User: The target is an FHA domain-containing protein from Propionibacteriaceae, possibly one domain of it. Its sequence is MRKADATKWVAEIWIDPDWHAAQGGPDQLPSPGQPVIVGLRKDTVVIGRSSSSGKPDIDLVTDSGVSRRQSSLVTDGRRWFVEDLGSANGTYVSRVDASIPDTPISGRVEVSHHDRILVGSWTRIVVRPALLQESNL
The starting binder, a 66-residue minibinder, is MAMTKKEFIKKLYQLANSSEEFNLLLKVLKKIPKSPSMSEQEYYRYAYSWLKYELKRYRRRRRRRQ
Structures and outcomes alike are computed, not measured: each edit's effect is inferred from how favorably a structure prediction model rates the interface. Start with P36A/S49T/K52Y/E54W, one edit in a loop and three on the binder's third helix. Assume they are introduced together. Is binding to the target predicted to drop?

Expert: Yes, it's predicted to drop, and by a lot, so the starting design remains the incumbent. There, the binder's Pro36 packs against the target's Leu131, Ser49 against Pro17 and Asp18, and Lys52 forms a salt bridge with Asp18, while Glu54 only grazes Pro32. The model can't place the candidate reliably, so its new contacts can't be read. One likely factor is K52Y, since tyrosine has no positive charge to offer Asp18.

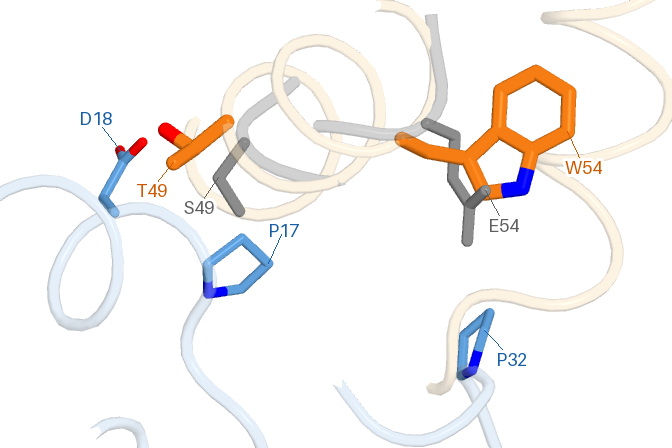
Binder edits S49T and E54W, laid onto the earlier pose near the target's Pro17, Asp18 and Pro32; old side chains are gray, new ones orange and target residues blue. These views use one predicted model apiece and draw its polar contacts as dashes; the text follows the consensus of the predictions, so the two can differ.

User: Would P36Q/E42M/Y46F/Y53F, again one loop edit and three on helix 3, tighten or loosen the grip on the target?

Expert: Loosen it, by a large predicted margin; the incumbent stays. Its Glu42 touches the target's Val96 and forms salt bridges with Arg116 and Arg124. Tyr46 packs on Trp14 and Ile15, and Tyr53 on Leu29; each also hydrogen-bonds to the target's backbone, at Ile15 and Leu29 respectively. Pro36 meets Leu131. No trustworthy placement emerges for the candidate. The edits probably cost polar contacts: methionine is uncharged, and phenylalanine lacks tyrosine's hydroxyl.

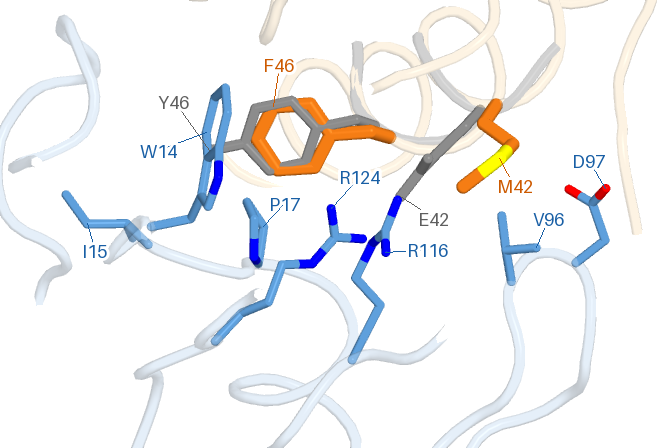
Binder edits Y46F and E42M, laid onto the earlier pose, with the target's Trp14, Ile15, Pro17, Val96, Asp97, Arg116 and Arg124.

User: What does R45G/W50M/Y53V/E54M do to binding? All four positions are on helix 3.

Expert: It weakens binding sharply, according to the prediction, and the incumbent is unchanged. In that design Arg45 packs on the target's Asp97 and hydrogen-bonds to the backbone of Asp97 and Ala98. Trp50 covers Ile15, Pro17, Leu29 and Pro32, with Tyr53 on Leu29 and Glu54 barely reaching Pro32. The candidate has no dependable pose, so the individual losses can't be traced. Swapping two aromatic side chains for smaller ones plausibly leaves less surface to cover the target's nonpolar patch.

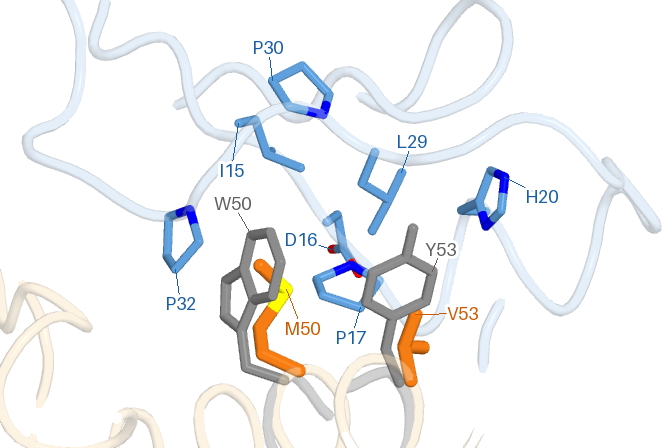
Binder edits W50M and Y53V, laid onto the earlier pose, with the target's Ile15, Asp16, Pro17, His20, Leu29, Pro30 and Pro32.

User: Will the target be bound less tightly after P36M/E42Q/Y46R/S49K?

Expert: Yes, far less tightly, by prediction, and nothing is carried forward. The incumbent's loop residue Pro36 touches the target's Leu131. On helix 3, Glu42 pairs with Arg116 and Arg124, Tyr46 lies on Trp14 and Ile15, and Ser49 rests on Pro17 and Asp18. Where these side chains go in the candidate is unclear. Glutamine is close to glutamate in size but uncharged, so a lost salt bridge is a reasonable suspect, though the other three edits may matter as much.

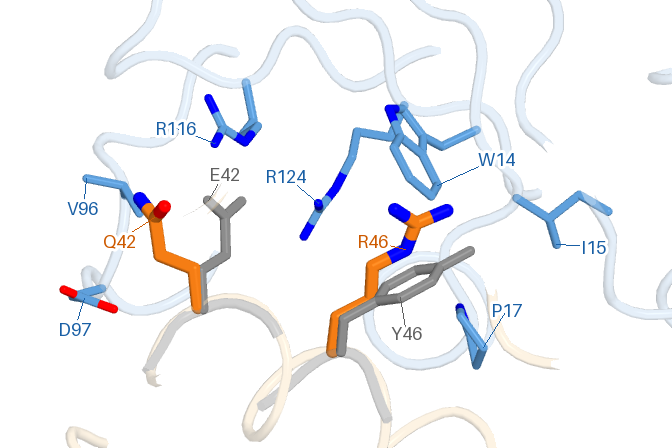
Binder edits Y46R and E42Q, laid onto the earlier pose, with the target's Trp14, Ile15, Pro17, Val96, Asp97, Arg116 and Arg124.

User: Now K31Q/E42R/S49M/R57H, with position 31 on helix 2 and the others on helix 3. If these are introduced, is binding predicted to drop?

Expert: Yes, a large drop is predicted, and the incumbent holds. Its Lys31 grazes the target's Pro32 and Gly33, and Arg57 grazes Gln28, so those two have little contact to lose. Ser49 packs on Pro17 and Asp18, and Glu42 bridges to Arg116 and Arg124. The candidate's pose is too uncertain to interpret, but E42R would put a positive charge near two target arginines, where repulsion is likely.

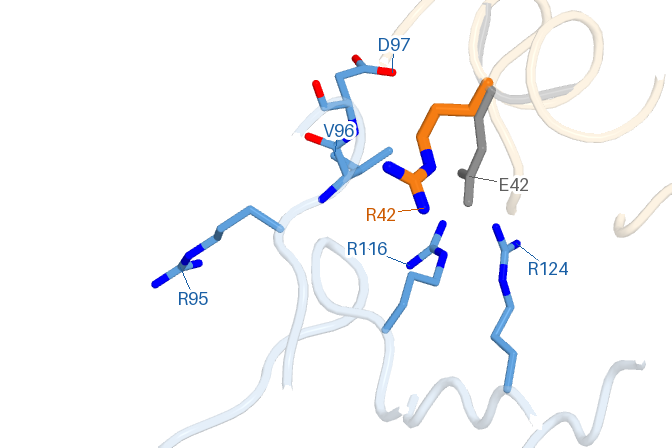
Binder edit E42R, laid onto the earlier pose, with the target's Arg95, Val96, Asp97, Arg116 and Arg124.

User: Would P36G/M38W/R45K/R57L tighten or loosen the grip? Positions 36 and 38 are in the loop before helix 3.

Expert: Loosen it, plainly though not drastically, in the model's estimate. The incumbent stays. This candidate can be compared contact by contact. Gly36 loses the touch on the target's Leu131, Trp38 still packs on Trp14 as Met38 did, and Leu57 no longer reaches Gln28. Lys45 only brushes Asp97 and Ala98, where Arg45 had hydrogen bonds. The binder's Ser37, though unedited, loses its hydrogen bond to Glu12. The drop may reflect these small losses together; no single edit can be blamed.

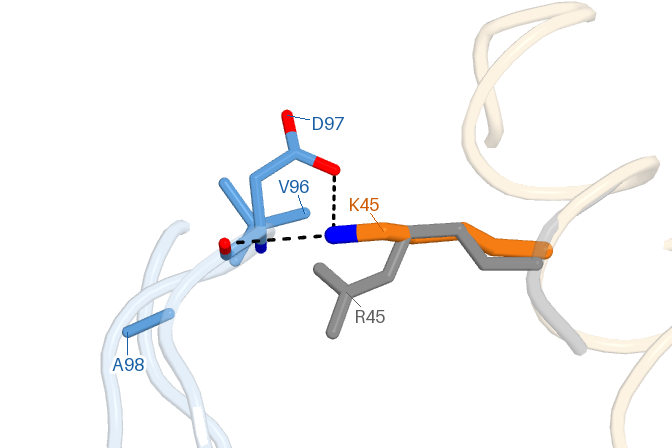
Binder edit R45K beside the target's Val96, Asp97 and Ala98.

User: What does A2L/K6E/S35G/R57E do to binding? That is one edit near the start of the chain, one on helix 1, one in the loop before helix 3 and one on helix 3.

Expert: It strengthens binding, by a plain predicted margin, so all four edits are carried forward in a new incumbent. Leu2 now packs on the target's Asp97, which Ala2 did not reach. Glu57 hydrogen-bonds to Gln28, where Arg57 only grazed it. Gly35 gives up Ser35's hydrogen bond to Glu12 and most of its contact with Trp14, so that loss is evidently affordable in this combination. Residue 6 touches nothing steadily before or after. The new contacts at 2 and 57 may explain the gain, but the edits weren't separated.

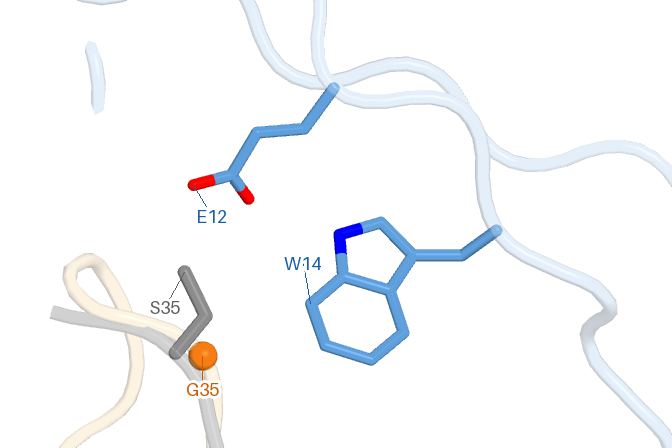
Binder edit S35G beside the target's Glu12 and Trp14.

User: Will the target be bound less tightly after E42D/Y46E/S49D/R60K, all on helix 3?

Expert: Yes, much less tightly, the prediction says, and the incumbent stays. Before the edits, Glu42 bridges to the target's Arg116 and Arg124, Tyr46 packs on Trp14 and Ile15, Ser49 sits on Pro17 and Asp18, and Arg60 barely meets Gln28. The candidate's placement is unreliable. E42D keeps the negative charge on a shorter side chain, so charge alone may not be enough at 42. S49D also brings a negative charge up to Asp18, which is probably unfavorable.

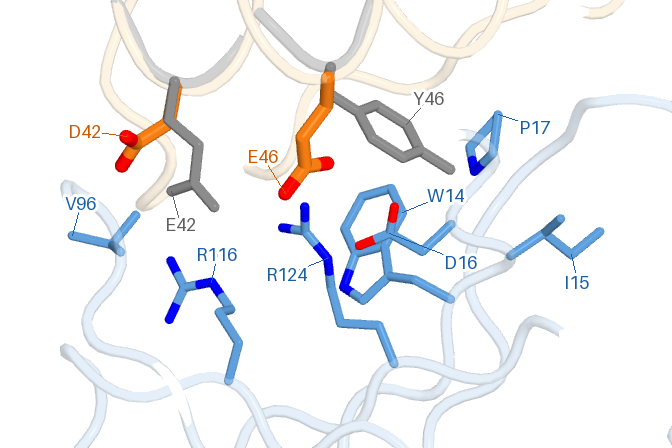
Binder edits Y46E and E42D, laid onto the earlier pose, with the target's Trp14, Ile15, Asp16, Pro17, Val96, Arg116 and Arg124.

User: Assume N17K/K31M/R45Y/A47L were introduced. Is binding to the target predicted to drop?

Expert: No, it's predicted to stay about level, which isn't enough to replace the incumbent. In the incumbent, Arg45 hydrogen-bonds to the backbone of the target's Val96 but lies close to Arg124, a like charge. Tyr45 instead packs on Asp18 and hydrogen-bonds to it. Met31 keeps Lys31's contact with Pro32, and positions 17 and 47 touch nothing steadily in either design. One set of contacts seems to have been traded for another of similar worth.

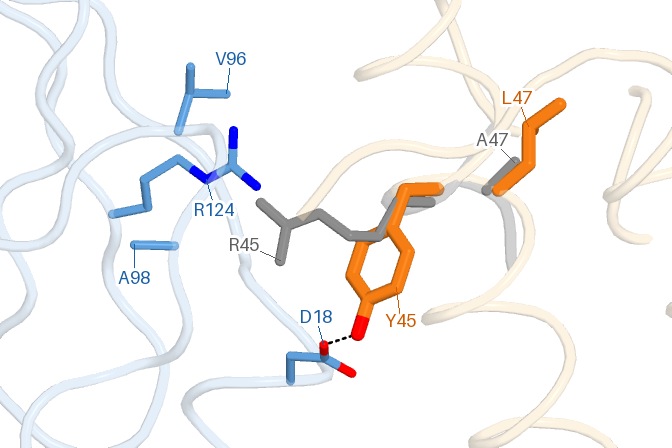
Binder edits R45Y and A47L with the target's Asp18, Val96, Ala98 and Arg124.

User: Would P33L/E42W/K52R/E54R tighten or loosen the grip on the target?

Expert: Loosen it, with a large predicted loss, so none of these edits is kept. Trp42 packs on the target's Arg124 but can't replace the salt bridges Glu42 made with Arg116 and Arg124. Arg52 keeps the positive charge yet loses Lys52's salt bridge with Asp18; the binder's Arg45 picks one up there instead. Leu33 keeps only Gln34 of Pro33's contacts, and Arg54 finds no steady partner. Losing the negative charge at 42 is a likely contributor.

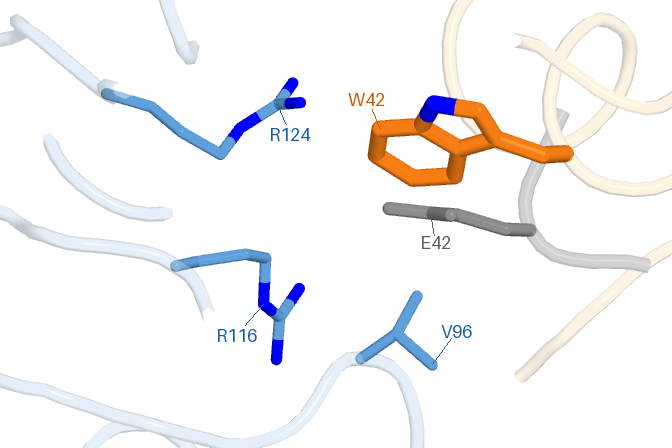
Binder edit E42W beside the target's Val96, Arg116 and Arg124.

User: What does M1G/P36A/L55I/R62K do to binding? Positions 55 and 62 are on helix 3.

Expert: It weakens binding greatly, as modelled, and the incumbent stands. There, Met1 packs on the target's Asp97, Ala98 and Ser99, and Pro36 on Leu131, while Leu55 and Arg62 make no steady contact. The candidate can't be placed with confidence. M1G and P36A remove side-chain bulk, but the contacts don't show whether that, or the edits away from the interface, causes the fall.

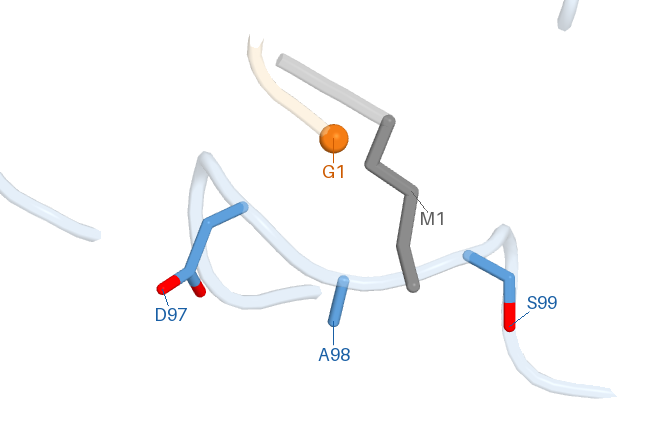
Binder edit M1G, laid onto the earlier pose, with the target's Asp97, Ala98 and Ser99.

User: Will the target be bound less tightly after L2M/P33G/P36V/E57I?

Expert: No, about equally tightly, by prediction, and the incumbent is retained. Met2 loses Leu2's contact with the target's Asp97. Gly33 drops Pro33's packing on Trp14 and Gln34 but gains a backbone-to-backbone hydrogen bond with the target's Gly33. Val36 keeps Leu131 and adds Arg128. Ile57 packs on Gln28 without Glu57's hydrogen bond, though the binder's Arg61 now supplies one. Gains and losses appear to offset each other.

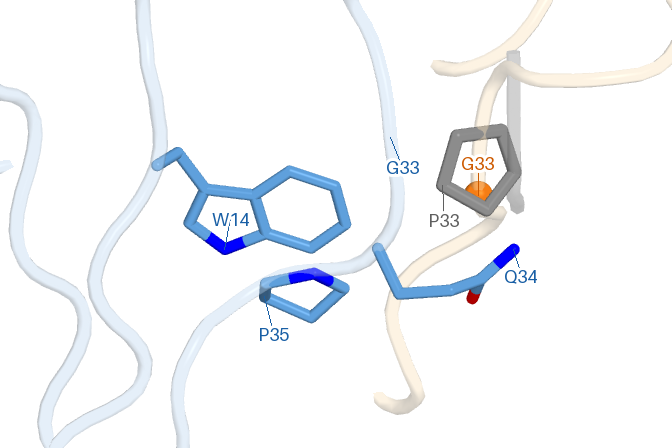
Binder edit P33G beside the target's Trp14, Gly33, Gln34 and Pro35.

User: If K31V/S49A/W50R/K52Y were introduced, is binding predicted to drop?

Expert: Yes, steeply, and the incumbent is unchanged. Its Trp50 spans the target's Ile15, Pro17, Leu29 and Pro32; Lys31 also packs on Pro32, Ser49 on Pro17 and Asp18, and Lys52 bridges to Asp18. The candidate yields no reliable pose. W50R puts a charged side chain where a large aromatic one covered mostly nonpolar residues, a poor match that may well contribute.

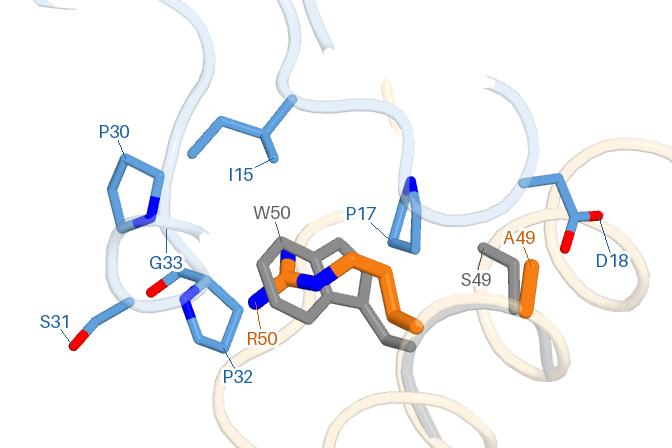
Binder edits W50R and S49A, laid onto the earlier pose, with the target's Ile15, Pro17, Asp18, Pro30, Ser31, Pro32 and Gly33.

User: Would S37R/R45P/S49N/E54R tighten or loosen the grip?

Expert: Loosen it, by a wide predicted margin; the incumbent remains. Its loop residue Ser37 hydrogen-bonds to the target's Glu12 and, through its own backbone, to Arg116. Arg45 reaches the backbone of Val96, Ser49 packs on Pro17 and Asp18, and Glu54 hardly touches Pro32. The new arrangement can't be read. R45P is a strong suspect, because proline tends to disrupt a helix.

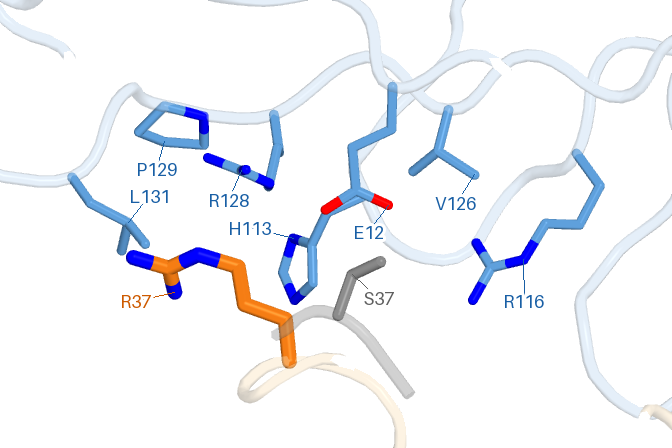
Binder edit S37R, laid onto the earlier pose, with the target's Glu12, His113, Arg116, Val126, Arg128, Pro129 and Leu131.

User: What does M1G/P36A/A47Q/R64A do to binding? Two of these edits have been seen before, now with different partners on helix 3.

Expert: It strengthens binding, plainly, in the prediction, and all four edits are carried forward in a new incumbent. Gly1 swaps Met1's packing for backbone-to-backbone hydrogen bonds with the target's Val96 and Ala98. Ala36 touches Glu12, Arg128 and Leu131 only lightly. Ser37 gains a backbone hydrogen bond to Glu12 and packs on Val126, and Arg45 leaves the backbone of Val96 for a salt bridge with Asp18. Gln47 and Ala64 make no steady contact. M1G and P36A also appeared in a candidate that fell sharply, so their effect seems to depend on their companions, for reasons the contacts don't settle.

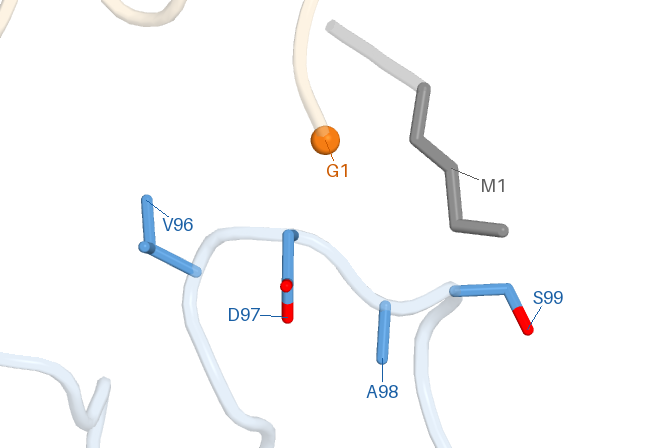
Binder edit M1G beside the target's Val96, Asp97, Ala98 and Ser99.

User: Will the target be bound less tightly after P33R/M38Y/E42R/E54Q?

Expert: Yes, far less tightly, as predicted, and the incumbent stays. In it, Pro33 packs on the target's Gly33 and Gln34, Met38 on Trp14, and Glu42 on Val96 while bridging to Arg116 and Arg124; Glu54 barely reaches Pro32. No firm pose is available for the candidate. E42R again sets positive charge against those two arginines, the likeliest problem, though three other edits came with it.

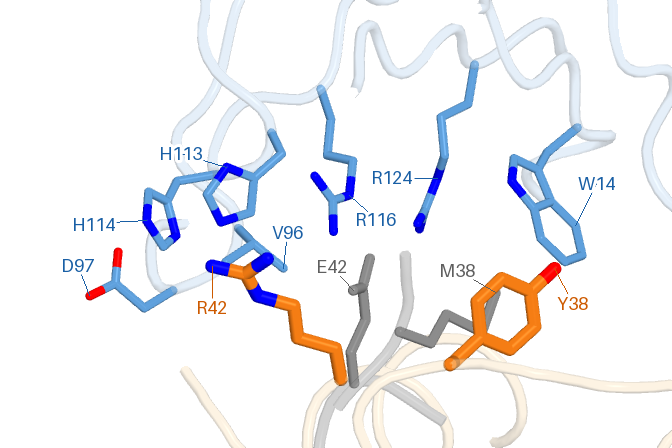
Binder edits E42R and M38Y, laid onto the earlier pose, with the target's Trp14, Val96, Asp97, His113, His114, Arg116 and Arg124.

User: Assume K31E/K34F/G35L/E57R were introduced. Is binding to the target predicted to drop?

Expert: Yes, it's predicted to drop, plainly but not hugely, and the incumbent is kept. Leu35 packs on the target's Glu12, Trp14 and Pro35, more than Gly35 touched. Yet Ser37 loses its backbone hydrogen bonds to Glu12 and Arg116, Arg57 loses Glu57's bond to Gln28, Glu31 barely meets Pro32, and Phe34 loses its slight touch on Trp14. The bulkier Leu35 may disturb the neighboring loop, so added packing doesn't guarantee a gain.

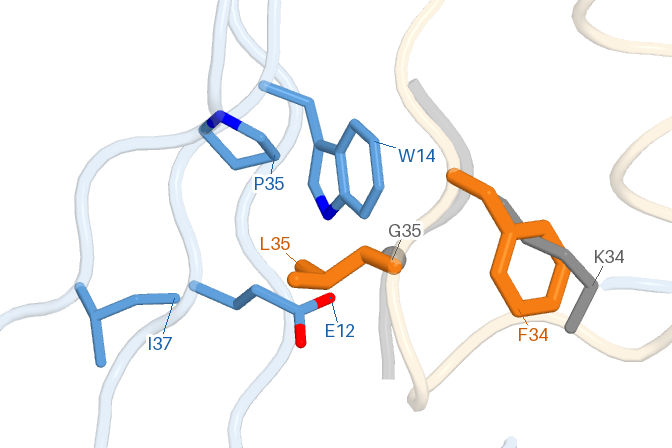
Binder edits G35L and K34F with the target's Glu12, Trp14, Pro35 and Ile37.

User: Which design is best overall, and what does this target want from a binder?

Expert: The best is the incumbent carrying A2L/K6E/S35G/R57E and M1G/P36A/A47Q/R64A, predicted to bind far better than the start: GLMTKEEFIKKLYQLANSSEEFNLLLKVLKKIPKGASMSEQEYYRYQYSWLKYELKEYRRRRRARQ

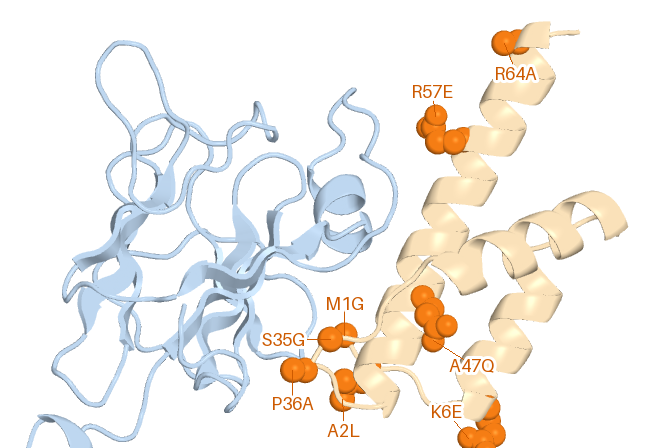
The whole final complex, with the target in pale blue, the binder in pale orange and the side chains that differ from the start as orange spheres.

The predictions favor leaving the core of helix 3 alone. They support glutamate at 42, facing the target's Arg116 and Arg124; tyrosine at 46 and 53 and tryptophan at 50, over the patch containing Trp14, Ile15, Pro17 and Leu29; serine at 49; and lysine at 52, near Asp18. Every candidate altering any of these fell sharply, but always with several edits at once, so no single position is proven essential.

The edges look more forgiving. Arginine or tyrosine can serve at 45, while glycine and proline appeared only in steep losses. Glutamate at 57 suits Gln28, and isoleucine there held level in company. Glycine at 35 and alanine at 36 belong to the best design, though alanine also appeared in failures. Ser37 is worth protecting for its bonds to Glu12 and Arg116. Above all, avoid positive charge at 42, and be wary of trading the helix's aromatic residues for small or charged ones.